A nanobody approaching ribosomal RNA small subunit methyltransferase J from Succinivibrionaceae faces a chemically mixed surface, where helices and neighboring loops set carboxylates, arginines and serines beside a few hydrophobic side chains. Covering the greasy parts releases water, but any polar group buried along the way needs a partner to replace the water it loses. Every structure and binding verdict here came from computation, and none was measured.

The target sequence: MNSEDVYKLEVIVEDEVLASFCQRELDACRKILCSSPLFIKLSEGMVGLGNLNEPKQGLVFVDFVGGTMAHRRQFGGGKKSEAVARACFGNMNSPVIFDATAGLGRDAYVNAYLGARVHLFERNPVVRLLLKNGLDRAMSSDNSDFFRERMILEDVSTISEYSGDVVPDTVYLDPMYPERQKSALVKKEMRTFHELIGCDEDRLELLDDARKIAGKRVVMKNPKWAPILNEKVRTAEVVTKNHRFDIYSPLLRR

The starting nanobody, a VHH of 119 residues: EVQLVESGGGVVQPGGSLRLSCAASGSIRNFLALAWYRQAPGKQRELVALIYGYDFIYSADSVKGRFTISRVNAKDTVYLQMNSLRPEDTALYYCYMSKYRDRKYEKYWGQGTLVTVSS

Co-folded model of the target and the binder:
Amino acid sequence: MNSEDVYKLEVIVEDEVLASFCQRELDACRKILCSSPLFIKLSEGMVGLGNLNEPKQGLVFVDFVGGTMAHRRQFGGGKKSEAVARACFGNMNSPVIFDATAGLGRDAYVNAYLGARVHLFERNPVVRLLLKNGLDRAMSSDNSDFFRERMILEDVSTISEYSGDVVPDTVYLDPMYPERQKSALVKKEMRTFHELIGCDEDRLELLDDARKIAGKRVVMKNPKWAPILNEKVRTAEVVTKNHRFDIYSPLLRR
Amino acid sequence: EVQLVESGGGVVQPGGSLRLSCAASGSIRNFLALAWYRQAPGKQRELVALIYGYDFIYSADSVKGRFTISRVNAKDTVYLQMNSLRPEDTALYYCYMSKYRDRKYEKYWGQGTLVTVSS
């Protein structure tokens, strides 16, 4: 039996309140999900993403309040031990960061709890709905002021569409890169994302757009083996075991 | 535990107005959903109006433009302003609130307040 079974639903509703809240977003999600084995489940205030072809896989969802993310906040290292923060902060204490490819918000959360005010942008409507739900649940928790102040999901999908008064110090880019490794340790979120969005083939355009907007730096996360884009304007790097953060100067002011 | 107490129900003629109140025994500031449901005799309970998060507002099509949900956090109270009432609005109206606390999804219901719209 394949993912095109007669009874496939793009959205499984077990939470009518959540469904009423998400109705506009769910229409956009259905258009994407109708051609894939992926589905959204609404249950107990949570938006989850499942895969009919992976019945043993649990749902993918965003959780800033508990689990691995809460543990990382409570017991993780400081700014120097978090490579994304070293790259995005530089010498700044409390930068404003535009996370232009926010995804499930993992890197945005790291930057936020280390002192940044992060504006999140996400163009995939399914990913965006997961992220928004995670933030809404976090904003109903005991730590709601932190999320309200430091993790702002923007209404527009891209940094180019941003029309507010905020000028970011840093624009952060972590676009999906083609997965070439056959690793048994690939997390379920990464596999589900790969099936949902594929890879971003417009990396140079993203970099160019970011350099027009950033006040102090642009940071792009890459696999270590990836070529350096626009090397002439790269000013620094931060290297970890598996990744390289390339740091670029912004464009000159006109 | 948060307890919810509705008030403001009563008998009103078609075209009239009522304002329902739902007083919570604790802070409503961090609730994920604040809502009014209604249940007419012989029918299933239905969502009437919703505040989700802080400022998203939804109303069912059957009451859109006539009913307005609002909240006053300082009073820990949610309201339903009902205008241009019709006989089909006759129902038991329930206050509903939900939140996360320590990874538990907690749902709270009031006992209901009766609204009767009749000539």

Residues are numbered sequentially along each chain, without an antibody numbering scheme. The starting nanobody, which the model could not place on the target with confidence, served as the first working design.

The first variant combined L32V in CDR1 with Y58Q in CDR2 and was a poorer predicted binder. It shortened an aliphatic side chain and exchanged an aromatic ring for a flexible amide. Neither version of the nanobody had a reliable pose, so there were no trustworthy contacts to explain the difference, and the starting sequence was kept.

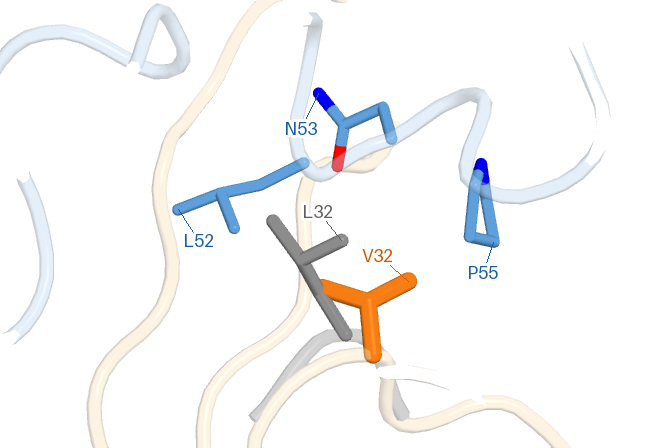
L32V near target L52, N53 and P55, with the old binder laid onto the new pose, the old side chain gray, the new one orange and target residues blue. Throughout, dashed lines are the polar contacts of just the one model drawn; the text follows the consensus of the predictions, so the two can differ.

Y58W alone was predicted to strengthen binding greatly. The nanobody now adopted a credible pose, with the CDR2 tryptophan lying against S20 on a target helix. An indole offers a broader flat face than a phenol, and a small serine leaves room for such a face to approach the helix, which may have helped settle the complex. This variant became the working design.

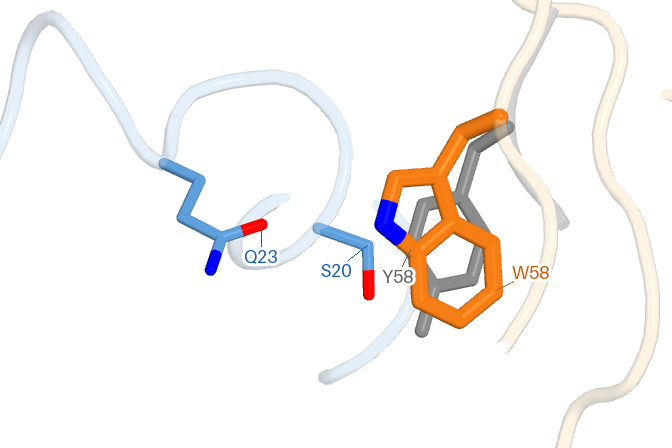
Y58W with target residues S20 and Q23.

In CDR3, Y105V badly underperformed in silico. The tyrosine had rested across E44 and G45 of a target loop, whereas valine reached only E44. Glycine leaves the backbone exposed for a ring to lie on, and a short, branched side chain probably could not cover it. Elsewhere, binder Y52 and W58 gained hydrogen bonds to target N133 and Q23, respectively, and binder F56 met target S20, but these did not compensate. The tyrosine stayed.

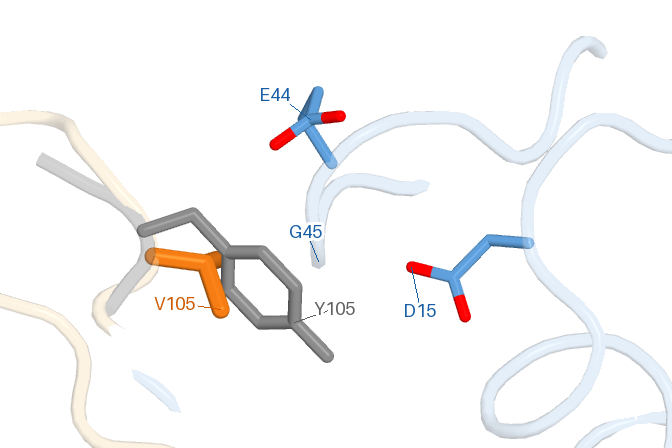
Y105V with target residues D15, E44 and G45.

With F31A in CDR1 and K99R in CDR3, predicted binding was stronger. Both positions only grazed target S140, before and after, and binder R103 actually lost its salt bridge to target D63, so the contacts did not explain the gain. Removing a bulky ring or exchanging an amine for a guanidinium might have altered how the loops sat, but neither substitution was tested alone. Both joined W58 in the working design.

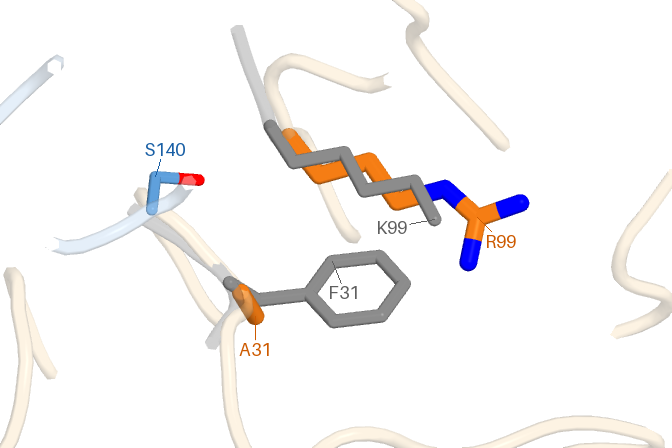
F31A and K99R with target residue S140.

Pairing N30Q in CDR1 with F56Y in CDR2 made the nanobody much less likely to bind, by the model. Binder N30 had leaned on target S140 and hydrogen-bonded to it through its own backbone. The longer glutamine touched S140 and S141 without that bond, and binder Y100 lost its backbone hydrogen bond to S140 too. The tyrosine at 56 still met target F21, while binder L32 picked up target G45 and R137. The longer amide or the added hydroxyl may have shifted the fit, but their effects could not be separated, and neither was retained.

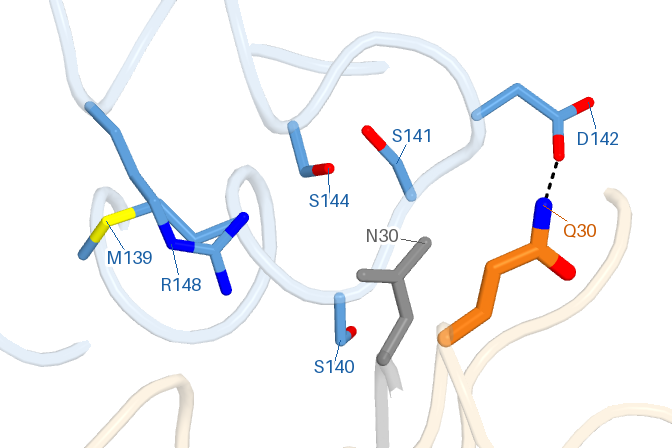
N30Q with target residues M139, S140, S141, D142, S144 and R148.

The charge reversal D102K in CDR3 left predicted binding about the same. The aspartate had sat near target D142, so a lysine might have been expected to turn repulsion into attraction, but it found no stable partner. Binder N30 gained a hydrogen bond to the backbone of target S141, while binder R29 came close to the like charge of target R148. Water may have screened the original acidic pair enough that removing it mattered little. The working design kept D102.

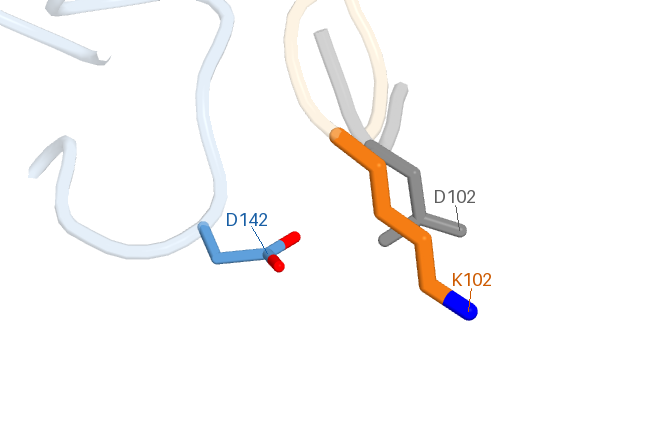
D102K with target residue D142.

N30H together with F56L was predicted to weaken binding. The histidine hydrogen-bonded to the backbone of target S141 in place of the asparagine's contacts with S140, and the leucine still reached target F21. The changes spread further: binder L32 left target D136 and S140 for R137, and framework L47 lost target V17. New hydrogen bonds from binder Y52 and W58 to the target backbone, at G45 and S20 respectively, apparently did not repay the lost packing. The pair was dropped, with the cost unassigned between them.

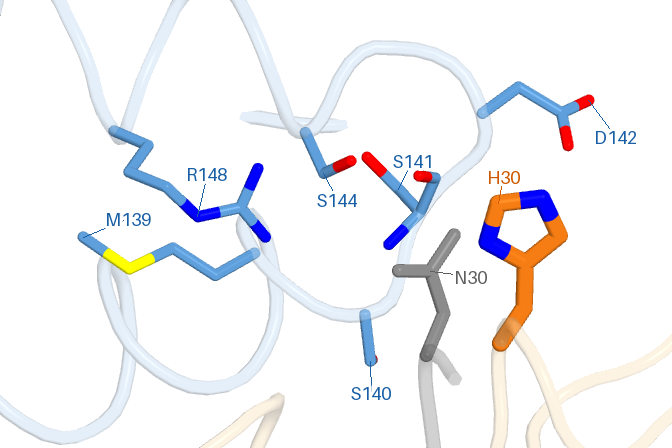
N30H with target residues M139, S140, S141, D142, S144 and R148.

F56W on its own gave a poorer predicted binder. The phenylalanine had met target F21, and the tryptophan kept that contact while extending to S20. Wider contact did not account for a worse result, although the bulkier indole may have been awkward to accommodate where binder W58 already lay against S20. F56 remained.

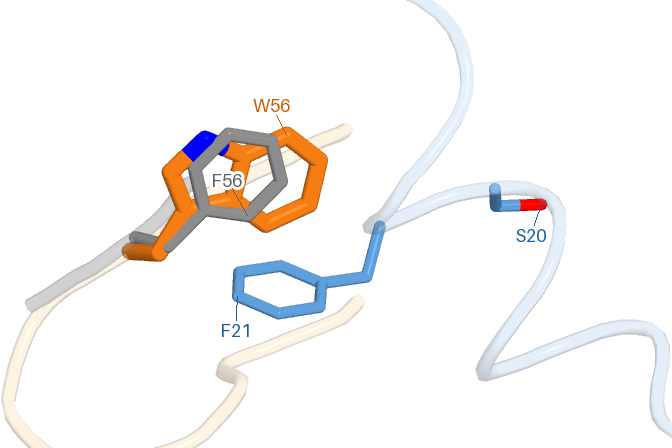
F56W with target residues S20 and F21.

A variant carrying L32I in CDR1 and D102W in CDR3 also underperformed in silico. Leucine had covered target D136 and S140, whereas isoleucine, branched closer to the backbone, covered R137 and S140. The tryptophan removed the acidic pairing with target D142 but hardly brushed that residue. Binder Y52 lost its packing against target D136, and binder N30 and Y100 lost their backbone hydrogen bonds to S140. Either substitution could have unsettled this region, and both were discarded.

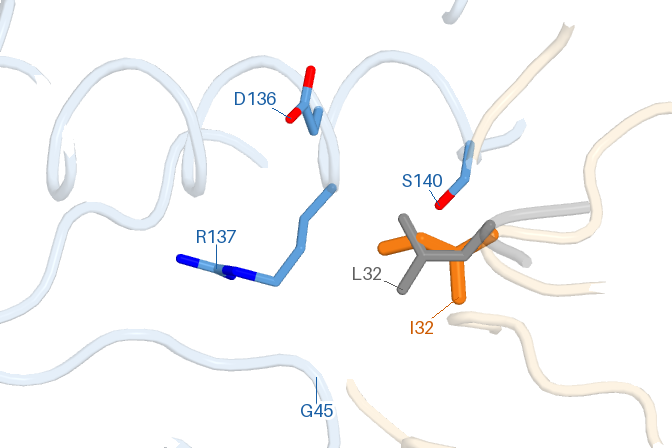
L32I with target residues G45, D136, R137 and S140.

Predicted binding was weaker with the reversion W58Y. In the working design as it then stood, the tryptophan lay on target S20 and hydrogen-bonded to Q23. Tyrosine kept the S20 contact without that bond, and binder L47 lost touch with target V17. This supported the inference that the indole's size, and perhaps its ring NH, suited this helix better than a phenol did. W58 was kept.

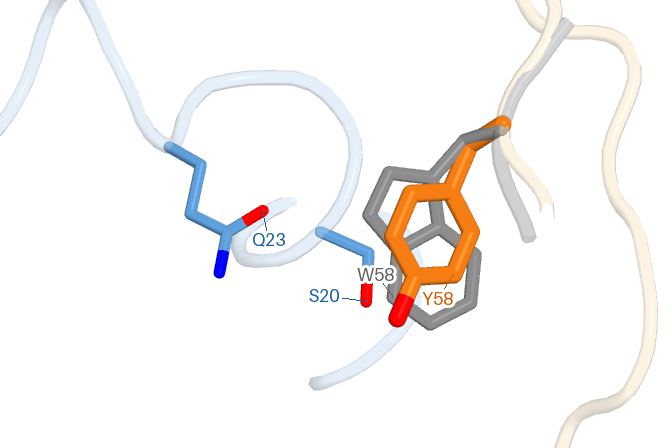
W58Y with target residues S20 and Q23.

Y100L in CDR3 neither outperformed nor underperformed appreciably in silico. The tyrosine had hydrogen-bonded to the backbone of target E44, rested against R137 and bonded to S140 through its own backbone. Leucine retained only the R137 contact, and binder L32 and Y52 also stopped packing against target D136. Those losses were surprisingly cheap, perhaps because exposed hydrogen bonds gain little over bonds to water and leucine could still cover the arginine's hydrocarbon stem. With nothing gained, Y100 stayed.

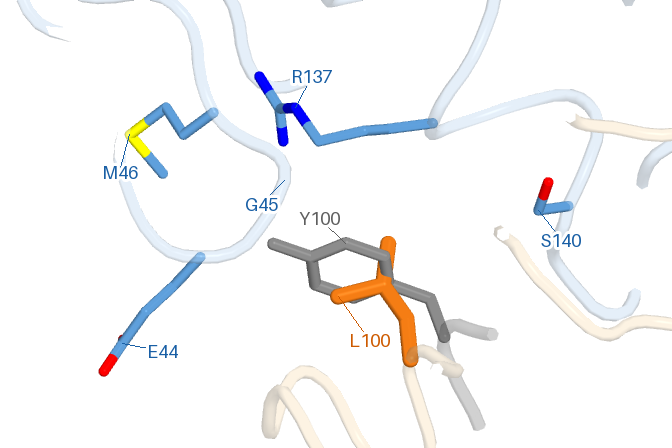
Y100L with target residues E44, G45, M46, R137 and S140.

F56H made no real difference to predicted binding. The imidazole kept the contact with target F21 and added a hydrogen bond to D136. Binder N30 gained a hydrogen bond to target D142, but it and Y100 lost their backbone bonds to S140. Binder L32 exchanged target D136 for G45, and binder R29 approached target R148. A compact ring therefore seemed acceptable at 56, and the backbone bonds to S140 looked replaceable, so their loss alone probably did not explain the earlier setbacks. The working design was unchanged.

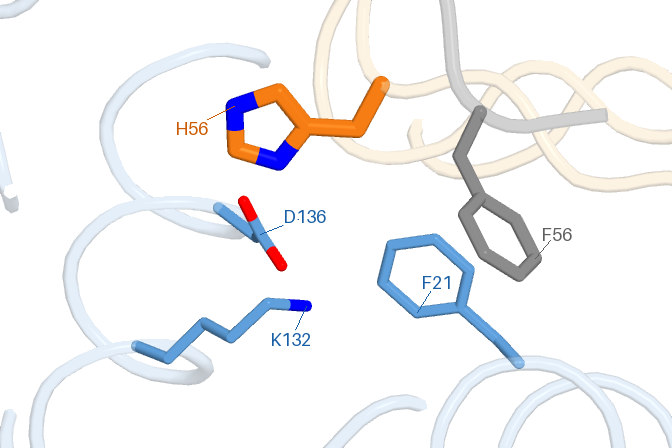
F56H with target residues F21, K132 and D136.

Y105A produced a far poorer predicted binder. Cutting the side chain to a methyl group removed the ring that had covered target E44 and G45, and the model could no longer place the nanobody reliably. Together with the valine result, this suggested that a broad side chain against that loop helped anchor the complex. The substitution was rejected.

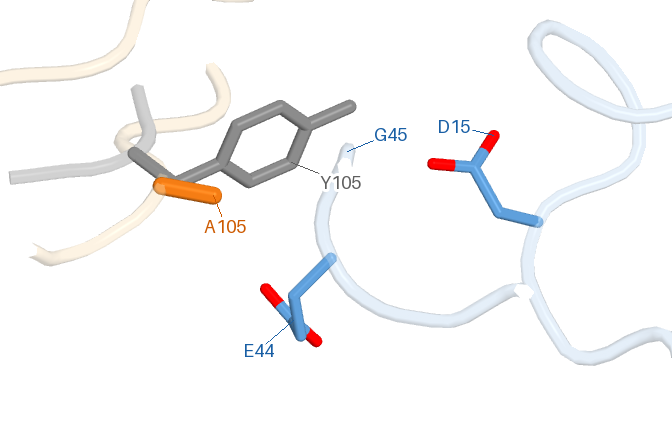
Y105A with target residues D15, E44 and G45.

The combination of L32F and Y100E was predicted to weaken binding sharply. The contacts of binder L32 with target D136 and S140, and of binder Y100 with target E44, R137 and S140, gave way to an uncertain pose. Phenylalanine may have been too large for the leucine's space, or glutamate may have been unwelcome between the target's acidic E44 and D136 despite the nearby arginine. Neither idea could be checked without a dependable structure, and the pair was set aside.

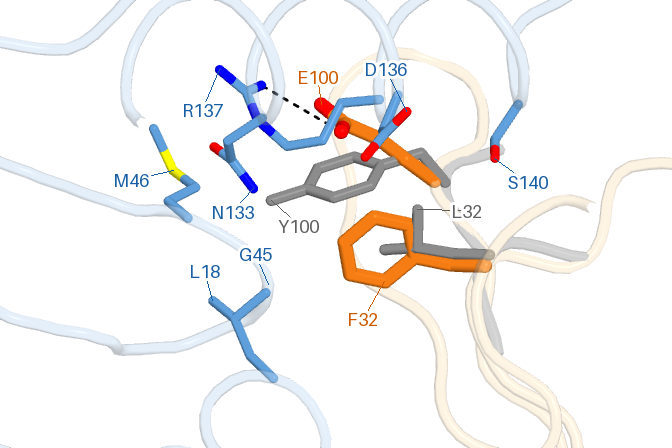
L32F and Y100E with target residues L18, G45, M46, N133, D136, R137 and S140.

With Y52Q and F56I, both in CDR2, the nanobody was far less likely to bind, by the model. Binder Y52 had spanned target V17, L18, F21 and D136, with F56 also against F21, and without these rings the pose became unreliable. A polar, flexible glutamine would plausibly cover that hydrophobic patch poorly, although isoleucine may have shared the responsibility. Both aromatics stayed.

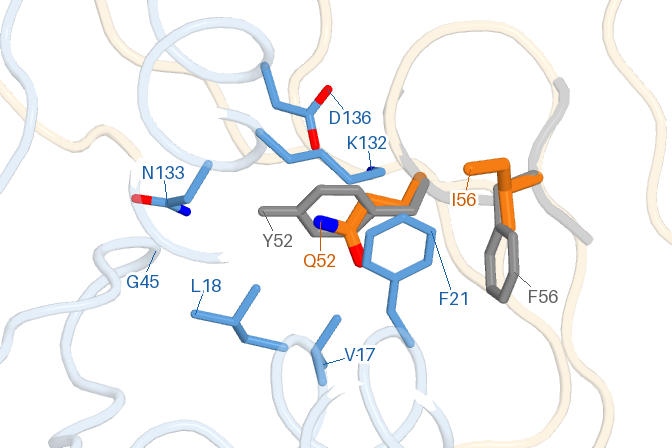
Y52Q and F56I with target residues V17, L18, F21, G45, K132, N133 and D136.

L50F in CDR2 with Y105F in CDR3 outperformed the working design in silico. The leucine had touched only target V17, whereas phenylalanine reached V17, S20 and F21, and binder Y52 relinquished V17. At 105, the ring still covered target E44 and G45 without its hydroxyl. Fuller coverage of the hydrophobic helix face was a plausible source of the gain, but the substitutions were not tested separately. Both were carried forward.

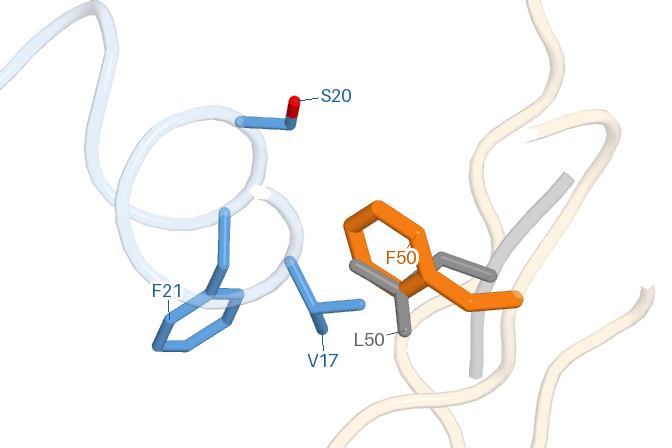
L50F with target residues V17, S20 and F21.

That variant was the best overall, with a confidently modelled interface and much stronger predicted binding than the start. It carried F31A, L50F, Y58W, K99R and Y105F.

Its sequence: EVQLVESGGGVVQPGGSLRLSCAASGSIRNALALAWYRQAPGKQRELVAFIYGYDFIWSADSVKGRFTISRVNAKDTVYLQMNSLRPEDTALYYCYMSRYRDRKFEKYWGQGTLVTVSS

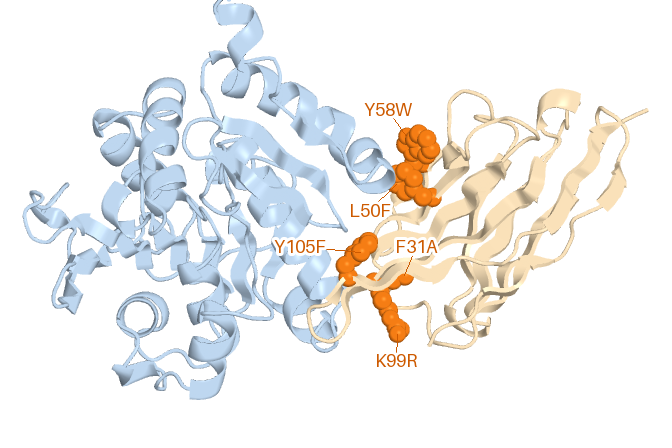
The whole final complex, with the target pale blue, the binder pale orange and side chains that differ from the start shown as orange spheres.

For this target, the predictions favored aromatic coverage of two patches. On the helix bearing target V17, L18, S20 and F21, they favored binder F50, Y52, a modestly sized ring such as phenylalanine or histidine at 56, and tryptophan at 58, with framework L47 alongside target E16 and V17. On the loop at target E44 and G45, they favored phenylalanine or tyrosine at binder 105. The clearest evidence was at 58 and 105, where single substitutions had large effects.

Around target D136, R137 and S140, the favored design kept the binder's compact polar N30 and aliphatic L32, though these were only ever changed in pairs, and position 100 accepted tyrosine or leucine. Binder R29 formed a modelled salt bridge with target D145, but its value was untested, and reversing the charge at binder 102 brought no predicted benefit. The predictions argued against small side chains at 105, tryptophan at 56, and removing the rings at 52 and 56 together, and they gave little reason to trade well-fitted packing for extra hydrogen bonds.